The surface this antibody Fv covers has two parts: a helical face rich in nonpolar side chains, and a stretch of strands and loops bearing acidic residues and the end of the chain. It belongs to a death-on-curing family toxin of a type II toxin-antitoxin system from an unclassified Mesorhizobium, and the sequence may be one domain of that protein. All structures and outcomes here are computed, and none has been checked by experiment.

Target: MSEPIWLNSQDIIEINKLVVAEKGENHALVLRDNLDGAVARARQVHAYESQDMLDLAVALMVAVARAHVFEQGNKRTGFIAADVFLKANGYHLTEDWDYLASLLIEVVEHRAQEHDLIDALEVFIEPFT

Starting binder: VH: QVQLVQSGAEVKKPGSSVKVSCKASGYAFDFHYIHWVRQAPGQGLEWMGWIFVFLDLTQYNEKFKGRVTITADKSTSTAYMELSSLRSEDTAVYYCARDSYSLAYWGQGTTVTVSS VL: DIQMTQSPSSLSASVGDRVTITCKASQNIGYRLAWYQQKPGKAPKSLISSNNKLVSGVPSRFSGSGSGTDFTLTISSLQPEDFATYFCQQALSYPLTFGQGTKVEIK

The two are predicted to dock like this:
Amino acid sequence: MSEPIWLNSQDIIEINKLVVAEKGENHALVLRDNLDGAVARARQVHAYESQDMLDLAVALMVAVARAHVFEQGNKRTGFIAADVFLKANGYHLTEDWDYLASLLIEVVEHRAQEHDLIDALEVFIEPFT
Amino acid sequence: QVQLVQSGAEVKKPGSSVKVSCKASGYAFDFHYIHWVRQAPGQGLEWMGWIFVFLDLTQYNEKFKGRVTITADKSTSTAYMELSSLRSEDTAVYYCARDSYSLAYWGQGTTVTVSS
Amino acid sequence: DIQMTQSPSSLSASVGDRVTITCKASQNIGYRLAWYQQKPGKAPKSLISSNNKLVSGVPSRFSGSGSGTDFTLTISSLQPEDFATYFCQQALSYPLTFGQGTKVEIK
Repeated sequence: MSEPIWLNSQDIIEINKLVVAEKGENHALVLRDNLDGAVARARQVHAYESQDMLDLAVALMVAVARAHVFEQGNKRTGFIAADVFLKANGYHLTEDWDYLASLLIEVVEHRAQEHDLIDALEVFIEPFT
Repeated sequence: QVQLVQSGAEVKKPGSSVKVSCKASGYAFDFHYIHWVRQAPGQGLEWMGWIFVFLDLTQYNEKFKGRVTITADKSTSTAYMELSSLRSEDTAVYYCARDSYSLAYWGQGTTVTVSS
Repeated sequence: DIQMTQSPSSLSASVGDRVTITCKASQNIGYRLAWYQQKPGKAPKSLISSNNKLVSGVPSRFSGSGSGTDFTLTISSLQPEDFATYFCQQALSYPLTFGQGTKVEIK
């Protein structure tokens, strides 16, 4: 089995920079150690829980969104990081879907679970090998 | 709205190189694939390769490996395709296209003529 | 490489006709097939993705069917603007490959 192409902390920092620039917001990393931990979450899931690419992408998304490591754009950064991770690994989302953004908020605030995101995304993900 | 605007037509001699540009607007350039596809006169479409800009990842059609280089400049939202050691059979229209389920967004095309 | 073979290579039809174009893949590609329309001097235009998903803004007279290795593009009632060349494309694996095209001409 080939190893996933992983995003590192610097990749997440650059994603935030681009995301906040689009909205004229500030790019500021305020909690570097929390970022390293959030980025490591997907590798931990891969090692001990699941090797499914969607599971890994959602783990990364939620970890980054919850970690509050940036002054602005934490949820958007989490979503884009997951999308980039999937694309790097031969998958893409087939739908721009407003429900997904709302569901991410519910998961980040502990009113829904990660598997709810996984279930919602399964119908919109397509492999591209 | 998504736009891909390509550089103008080129006339080249055999053995030389061409570099075609594709300037993107209306979307997050870094987070999408850019594909290059060519079409010789009266012929079908031939995929050349892609770049995924954020990670600087590329993949090439084996038929062009060694002759094609795909790059991007994030600061100008511009992708480039360079084809070296040109031959007469490289005469074609060269397209850039952005991914989706299919190649949903296409540049206008760049005609490259290779003649002595 | 996955070879894509279209038939016929050309056809003549009248406005209002039902037109059928077929595309055969050299191996099973599931539902990972796209259709394009191209008019002279223009870039291809996406019509259908994932075998039967109509691209936004494409008229409902266009439809795709099939799976595995055998696919069909159907134009239920041909219109004057539909005279063009049509290509299929497999989206399963690299290199991405296209059919050689089917030219639809006025009778």

Binder residues carry H: for the heavy chain or L: for the light, with each chain numbered sequentially; unprefixed residues are the target's. At the start, CDR-H1 and CDR-H2 cover the helical face around I15, L18, V84 and K87, while the light chain reaches E95, E126 and F128. Each design is made from, and compared with, the best so far, called the working design.

## Design 1: Leucine for rings

What happens with H:F54→L in CDR-H2 and L:Y94→L in CDR-L3?

Result: The modelled interaction gets much weaker, and no reliable pose emerges. H:F54 originally lies against E14, I15, L18 and V84, and L:Y94 against F128. Leucine is nonpolar but may lack the breadth of these rings, though the pair leaves open which loss matters.

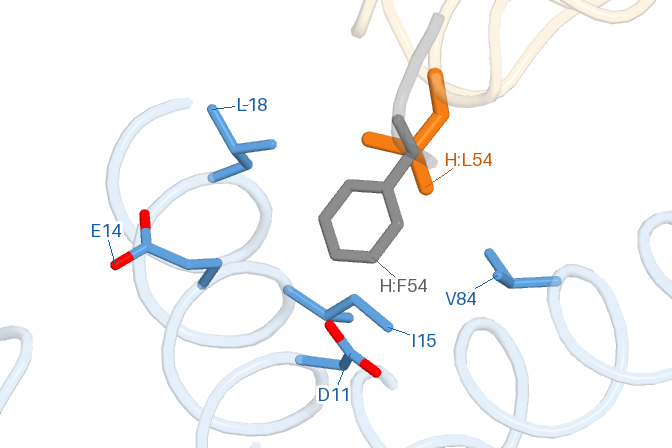
H:F54→L beside D11, E14, I15, L18 and V84, with the old side chain gray, the new one orange and target residues blue. In every panel, a dashed line is a polar contact in that particular model; the text follows the consensus of the predictions, so the two can differ.

## Design 2: Shifting a branch

How do L:L92→I and L:L96→I, both in CDR-L3, affect the interface?

Result: They weaken the modelled interaction. Position L:92 trades a grazing contact with F128 for a backbone hydrogen bond to T129, and L:96 makes no lasting contact in either form. These contacts do not explain the decline.

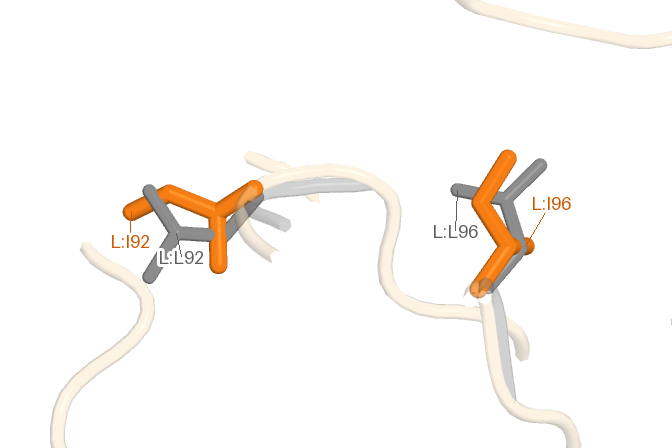
L:L92→I and L:L96→I, with the old binder overlaid on the new pose and no target residue near enough to draw.

## Design 3: Glutamine and arginine

What follows from H:D30→Q in CDR-H1 together with H:Y101→R in CDR-H3?

Result: A far weaker modelled interaction, with no dependable pose. Beforehand, H:D30 rests on L18 and H:Y101 on T94. Both replacements are long, flexible and polar, but neither can be singled out as the cause.

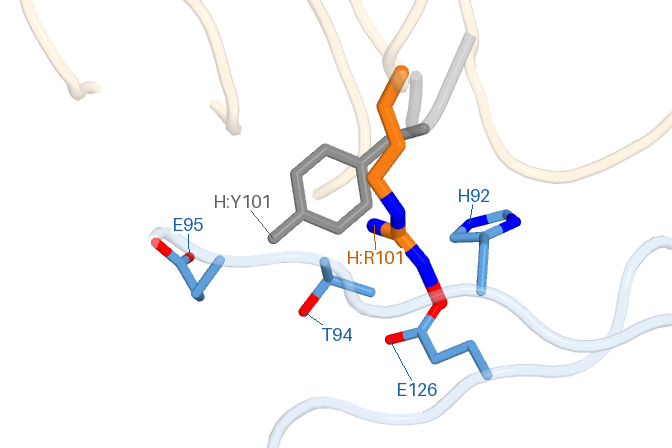
H:Y101→R near H92, T94, E95 and E126.

## Design 4: Adding a hydroxyl

Does L:A91→S in CDR-L3 make a difference?

Result: Yes, the modelled interaction gets weaker. Neither residue holds a steady contact with the target, so any effect is probably indirect, perhaps through the shape of the loop.

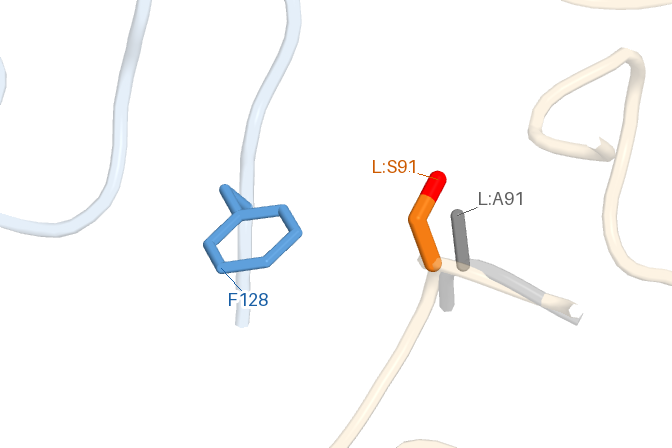
L:A91→S near F128.

## Design 5: Smaller heavy-chain residues

How does the binder fare with H:F52→L in CDR-H2 and H:Y101→S in CDR-H3?

Result: The modelled interaction gets stronger, and both substitutions enter the working design. Position H:52 shifts from V84 and K87 to K87 and A88, while H:S101 gives up the tyrosine's contact with T94.

Nearby, H:F31 gains a backbone hydrogen bond to K87 and H:L57 reaches I5, although H:F54 leaves V84 and H:L55 leaves A88. The smaller side chains may let the heavy chain settle differently on the helices; the credit belongs to the pair.

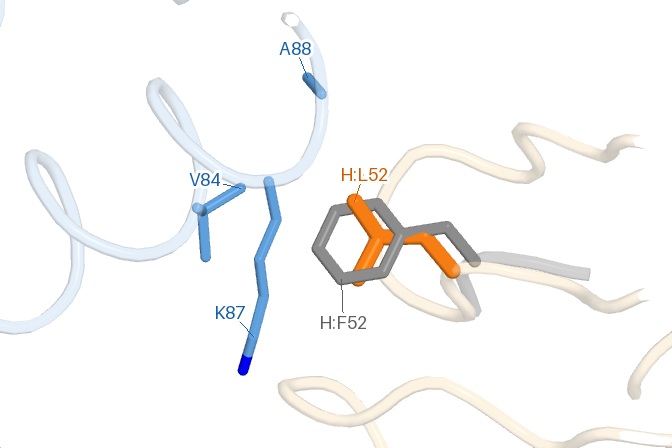
H:F52→L beside V84, K87 and A88.

## Design 6: Lysine and glutamine

What do H:F54→K and L:S93→Q, the latter in CDR-L3, do to the new working design?

Result: They make the modelled interaction much weaker, leaving the pose uncertain. In the working design, H:F54 spans D11, E14, I15 and L18, and L:S93 sits against T129. Lysine might seem suited to the acidic residues, but it cannot offer I15 and L18 a flat nonpolar face. This fits design 1, though H:F54 again changes in company.

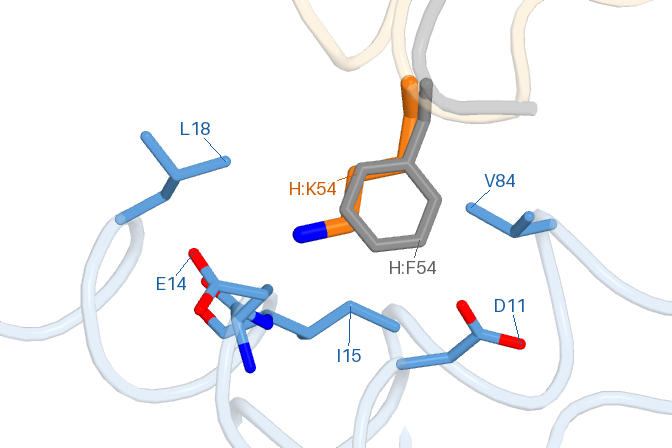
H:F54→K overlaid on the earlier design's pose, with D11, E14, I15, L18 and V84.

## Design 7: Valine in CDR-L1

What is the effect of L:R32→V?

Result: The modelled interaction weakens. Arginine lies along E126 and forms a salt bridge with it, whereas the short, neutral valine only brushes P127. H:Y33 picks up a contact with F128, which apparently does not make up for the lost charge pair.

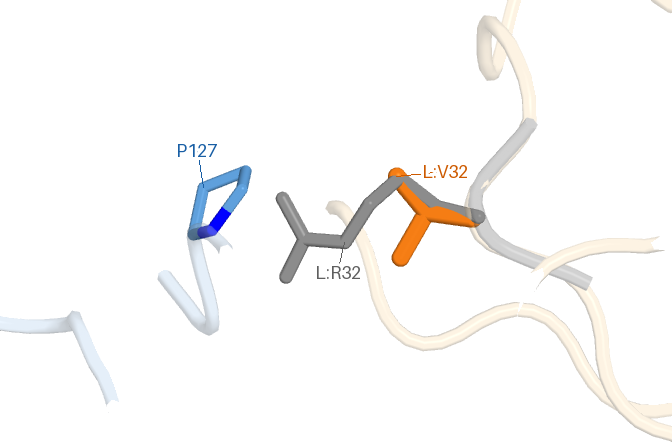
L:R32→V near P127, with the old binder overlaid on the new pose.

## Design 8: Isoleucine in CDR-L3

How does L:S93→I turn out when made alone?

Result: It gives a weaker modelled interaction. Serine fits against T129, the target's last residue, but isoleucine hardly meets it despite being larger. Taken with the glutamine of design 6, this suggests that a small side chain suits the spot.

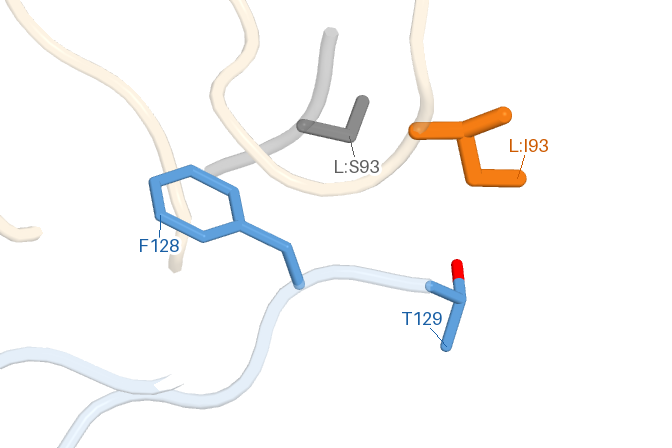
L:S93→I beside F128 and T129.

## Design 9: Tyrosine in CDR-L1

And what of L:R32→Y?

Result: Here too the modelled interaction gets weaker. Tyrosine keeps contact with E126 and also lies on P127, but it cannot form the salt bridge. Since both a small and a large neutral residue fall short, the positive charge is probably what counts.

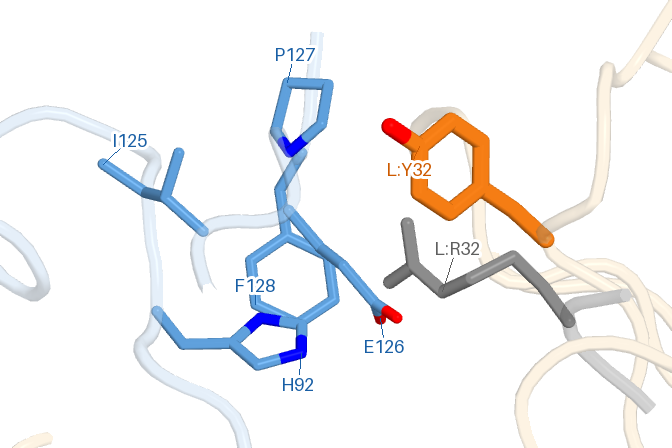
L:R32→Y among H92, I125, E126, P127 and F128.

## Design 10: Glycine and leucine

What comes of combining L:R32→G with L:Y94→L?

Result: The modelled interaction weakens sharply. Glycine loses the E126 salt bridge and makes no steady contact of its own. Leucine only skims F128 and T129, where tyrosine lay against F128. Although H:W50 now meets F128, both light-chain positions have lost their hold, which may explain the size of the drop.

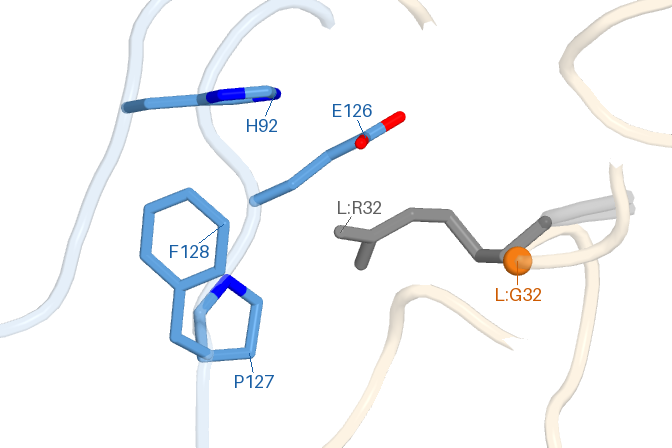
L:R32→G near H92, E126, P127 and F128.

## Design 11: Asparagine and threonine

Where do H:L52→N and H:S100→T, the latter in CDR-H3, take the design?

Result: To a much weaker modelled interaction, without a trustworthy pose. H:L52 normally covers K87 and A88, while H:S100 just reaches H92. A polar amide may be a poor partner for alanine and the hydrocarbon stem of lysine, but threonine's added branch could also contribute.

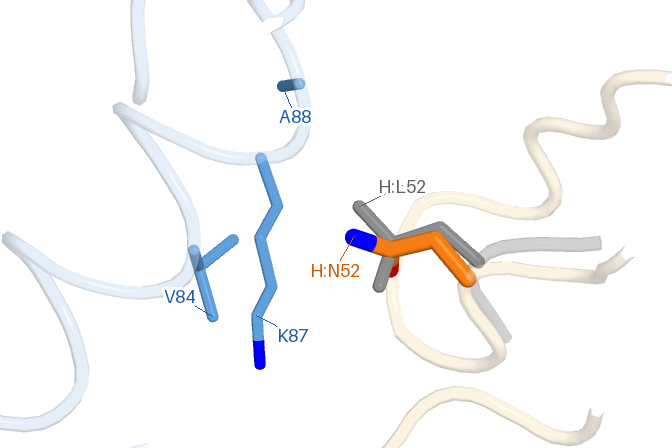
H:L52→N beside V84, K87 and A88.

## Design 12: Glycine and threonine

How does the interface respond to H:F31→G in CDR-H1 and L:L96→T?

Result: The modelled interaction becomes far weaker, and the pose cannot be placed with confidence. H:F31 nestles among I15, L18 and I80 and makes a backbone hydrogen bond to K87, whereas L:L96 only grazes F128. Stripping the ring from that nonpolar cluster is the likelier cause, although it is not tested alone.

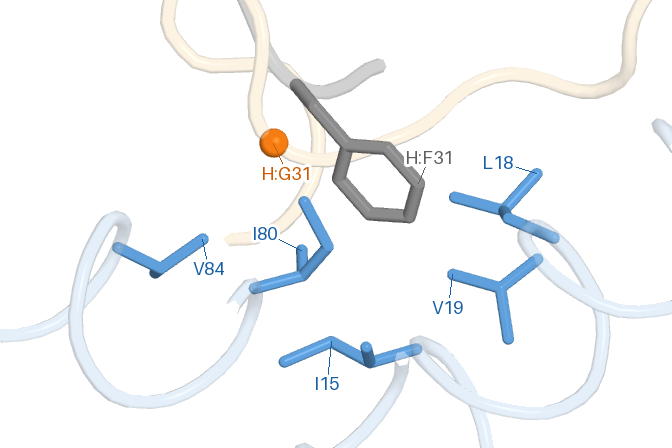
H:F31→G among I15, L18, V19, I80 and V84.

## Design 13: Arginine in CDR-H3

What does H:S100→R do by itself?

Result: It greatly weakens the modelled interaction, and no convincing pose remains. Serine has only a faint contact with H92, so there is little to lose directly. Arginine may instead crowd the interface or distort this short loop, a reading that also allows for the threonine in design 11.

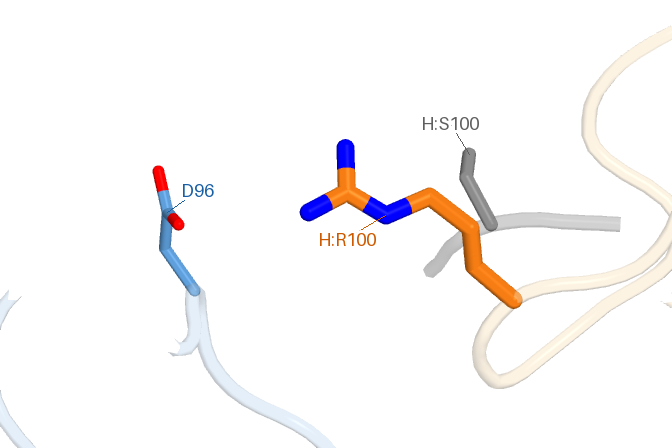
H:S100→R near D96.

## Design 14: Histidine in CDR-H1

How does H:D30→H compare with the working design?

Result: The modelled interaction strengthens, and the histidine is carried forward. Both residues rest on L18, and H:Y27 now touches E22. A largely neutral ring may suit the leucine better than a carboxylate does, especially on a face with acidic residues. Glutamine also removes the charge in design 3, but its partner substitution obscures its effect.

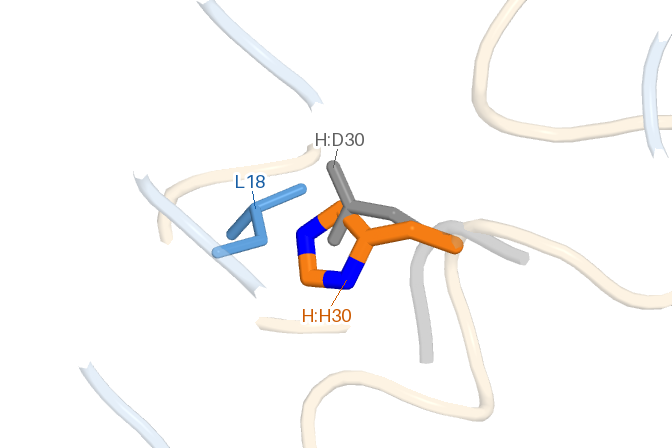
H:D30→H beside L18.

## Design 15: Changing tyrosines

What happens when H:Y33→H in CDR-H1 accompanies L:Y94→L?

Result: The modelled interaction gets weaker. Like the tyrosine, H:H33 lies on K87 and hydrogen-bonds to its backbone, but L:L94 keeps only a glancing contact with F128. Also lost are H:Y27 on E22, L:S93 on T129 and a hydrogen bond from L:R32 to the P127 backbone. The pattern points toward L:94, without clearing H:33.

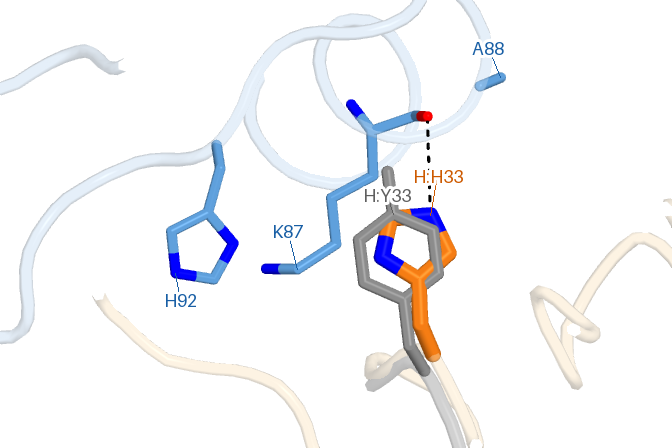
H:Y33→H beside K87, A88 and H92.

## Design 16: Larger CDR-H1 residues

What is the outcome of H:A28→I with H:H32→Y?

Result: A stronger modelled interaction, and the working design takes both. Alanine has no steady contact, but isoleucine reaches L18 and E22; position H:32 just brushes K87 before and after. H:F31 gains V19 and leaves V84, H:F54 leaves L18, and H:Y27 leaves E22. Isoleucine's added coverage of the helix is a plausible reason, though the tyrosine may share in the gain.

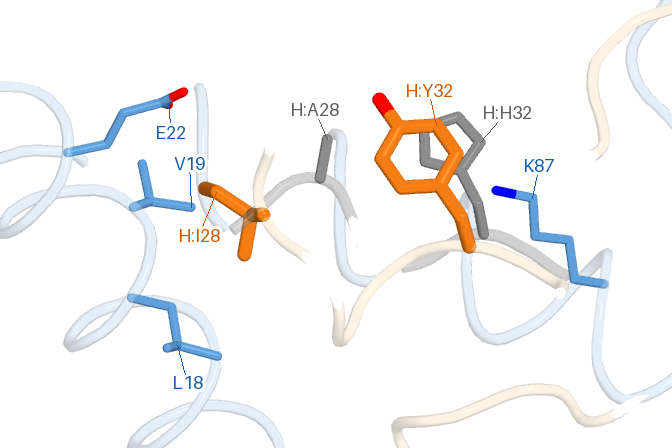
H:A28→I and H:H32→Y with L18, V19, E22 and K87.

## What the target favors

Design 16 is the best overall, carrying H:A28→I, H:D30→H, H:H32→Y, H:F52→L and H:Y101→S. Its modelled interaction is much stronger than the starting binder's, and its interface is predicted with confidence.

Final binder: VH: QVQLVQSGAEVKKPGSSVKVSCKASGYIFHFYYIHWVRQAPGQGLEWMGWILVFLDLTQYNEKFKGRVTITADKSTSTAYMELSSLRSEDTAVYYCARDSSSLAYWGQGTTVTVSS VL: DIQMTQSPSSLSASVGDRVTITCKASQNIGYRLAWYQQKPGKAPKSLISSNNKLVSGVPSRFSGSGSGTDFTLTISSLQPEDFATYFCQQALSYPLTFGQGTKVEIK

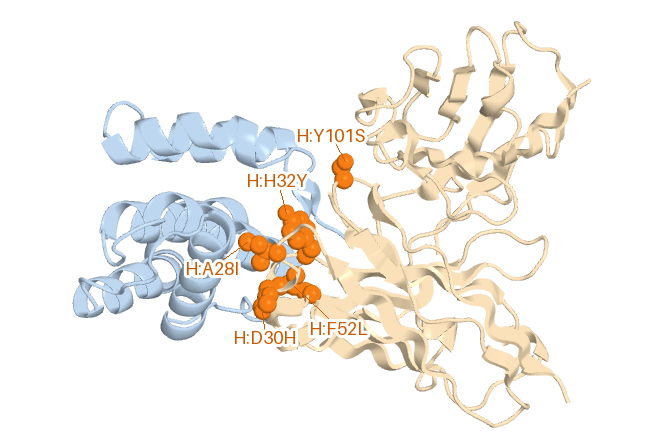
The whole final complex, with the target pale blue, the binder pale orange and side chains that differ from the start as orange spheres.

On the helical face, the predictions favor broad nonpolar coverage: aromatic rings at H:31 and H:54 around I15, leucine at H:52 against K87 and A88, and isoleucine at H:28 and histidine at H:30 over L18. H:Y33 holds the K87 backbone, while H:L55 and H:L57 extend the patch to L7 and I5. Much of this evidence comes from paired substitutions, so individual preferences remain tentative.

Toward the target's C-terminus, the predictions favor arginine at L:32 for E126, a small serine at L:93 beside T129 and, less certainly, tyrosine at L:94 against F128. L:K53 pairs with E95, though it is never varied. They argue against neutralizing L:32, stripping the rings from H:31 or H:54, making H:52 polar, or enlarging H:100 or L:93. Even L:A91, with no steady target contact, is predicted to do better left as it is than as serine.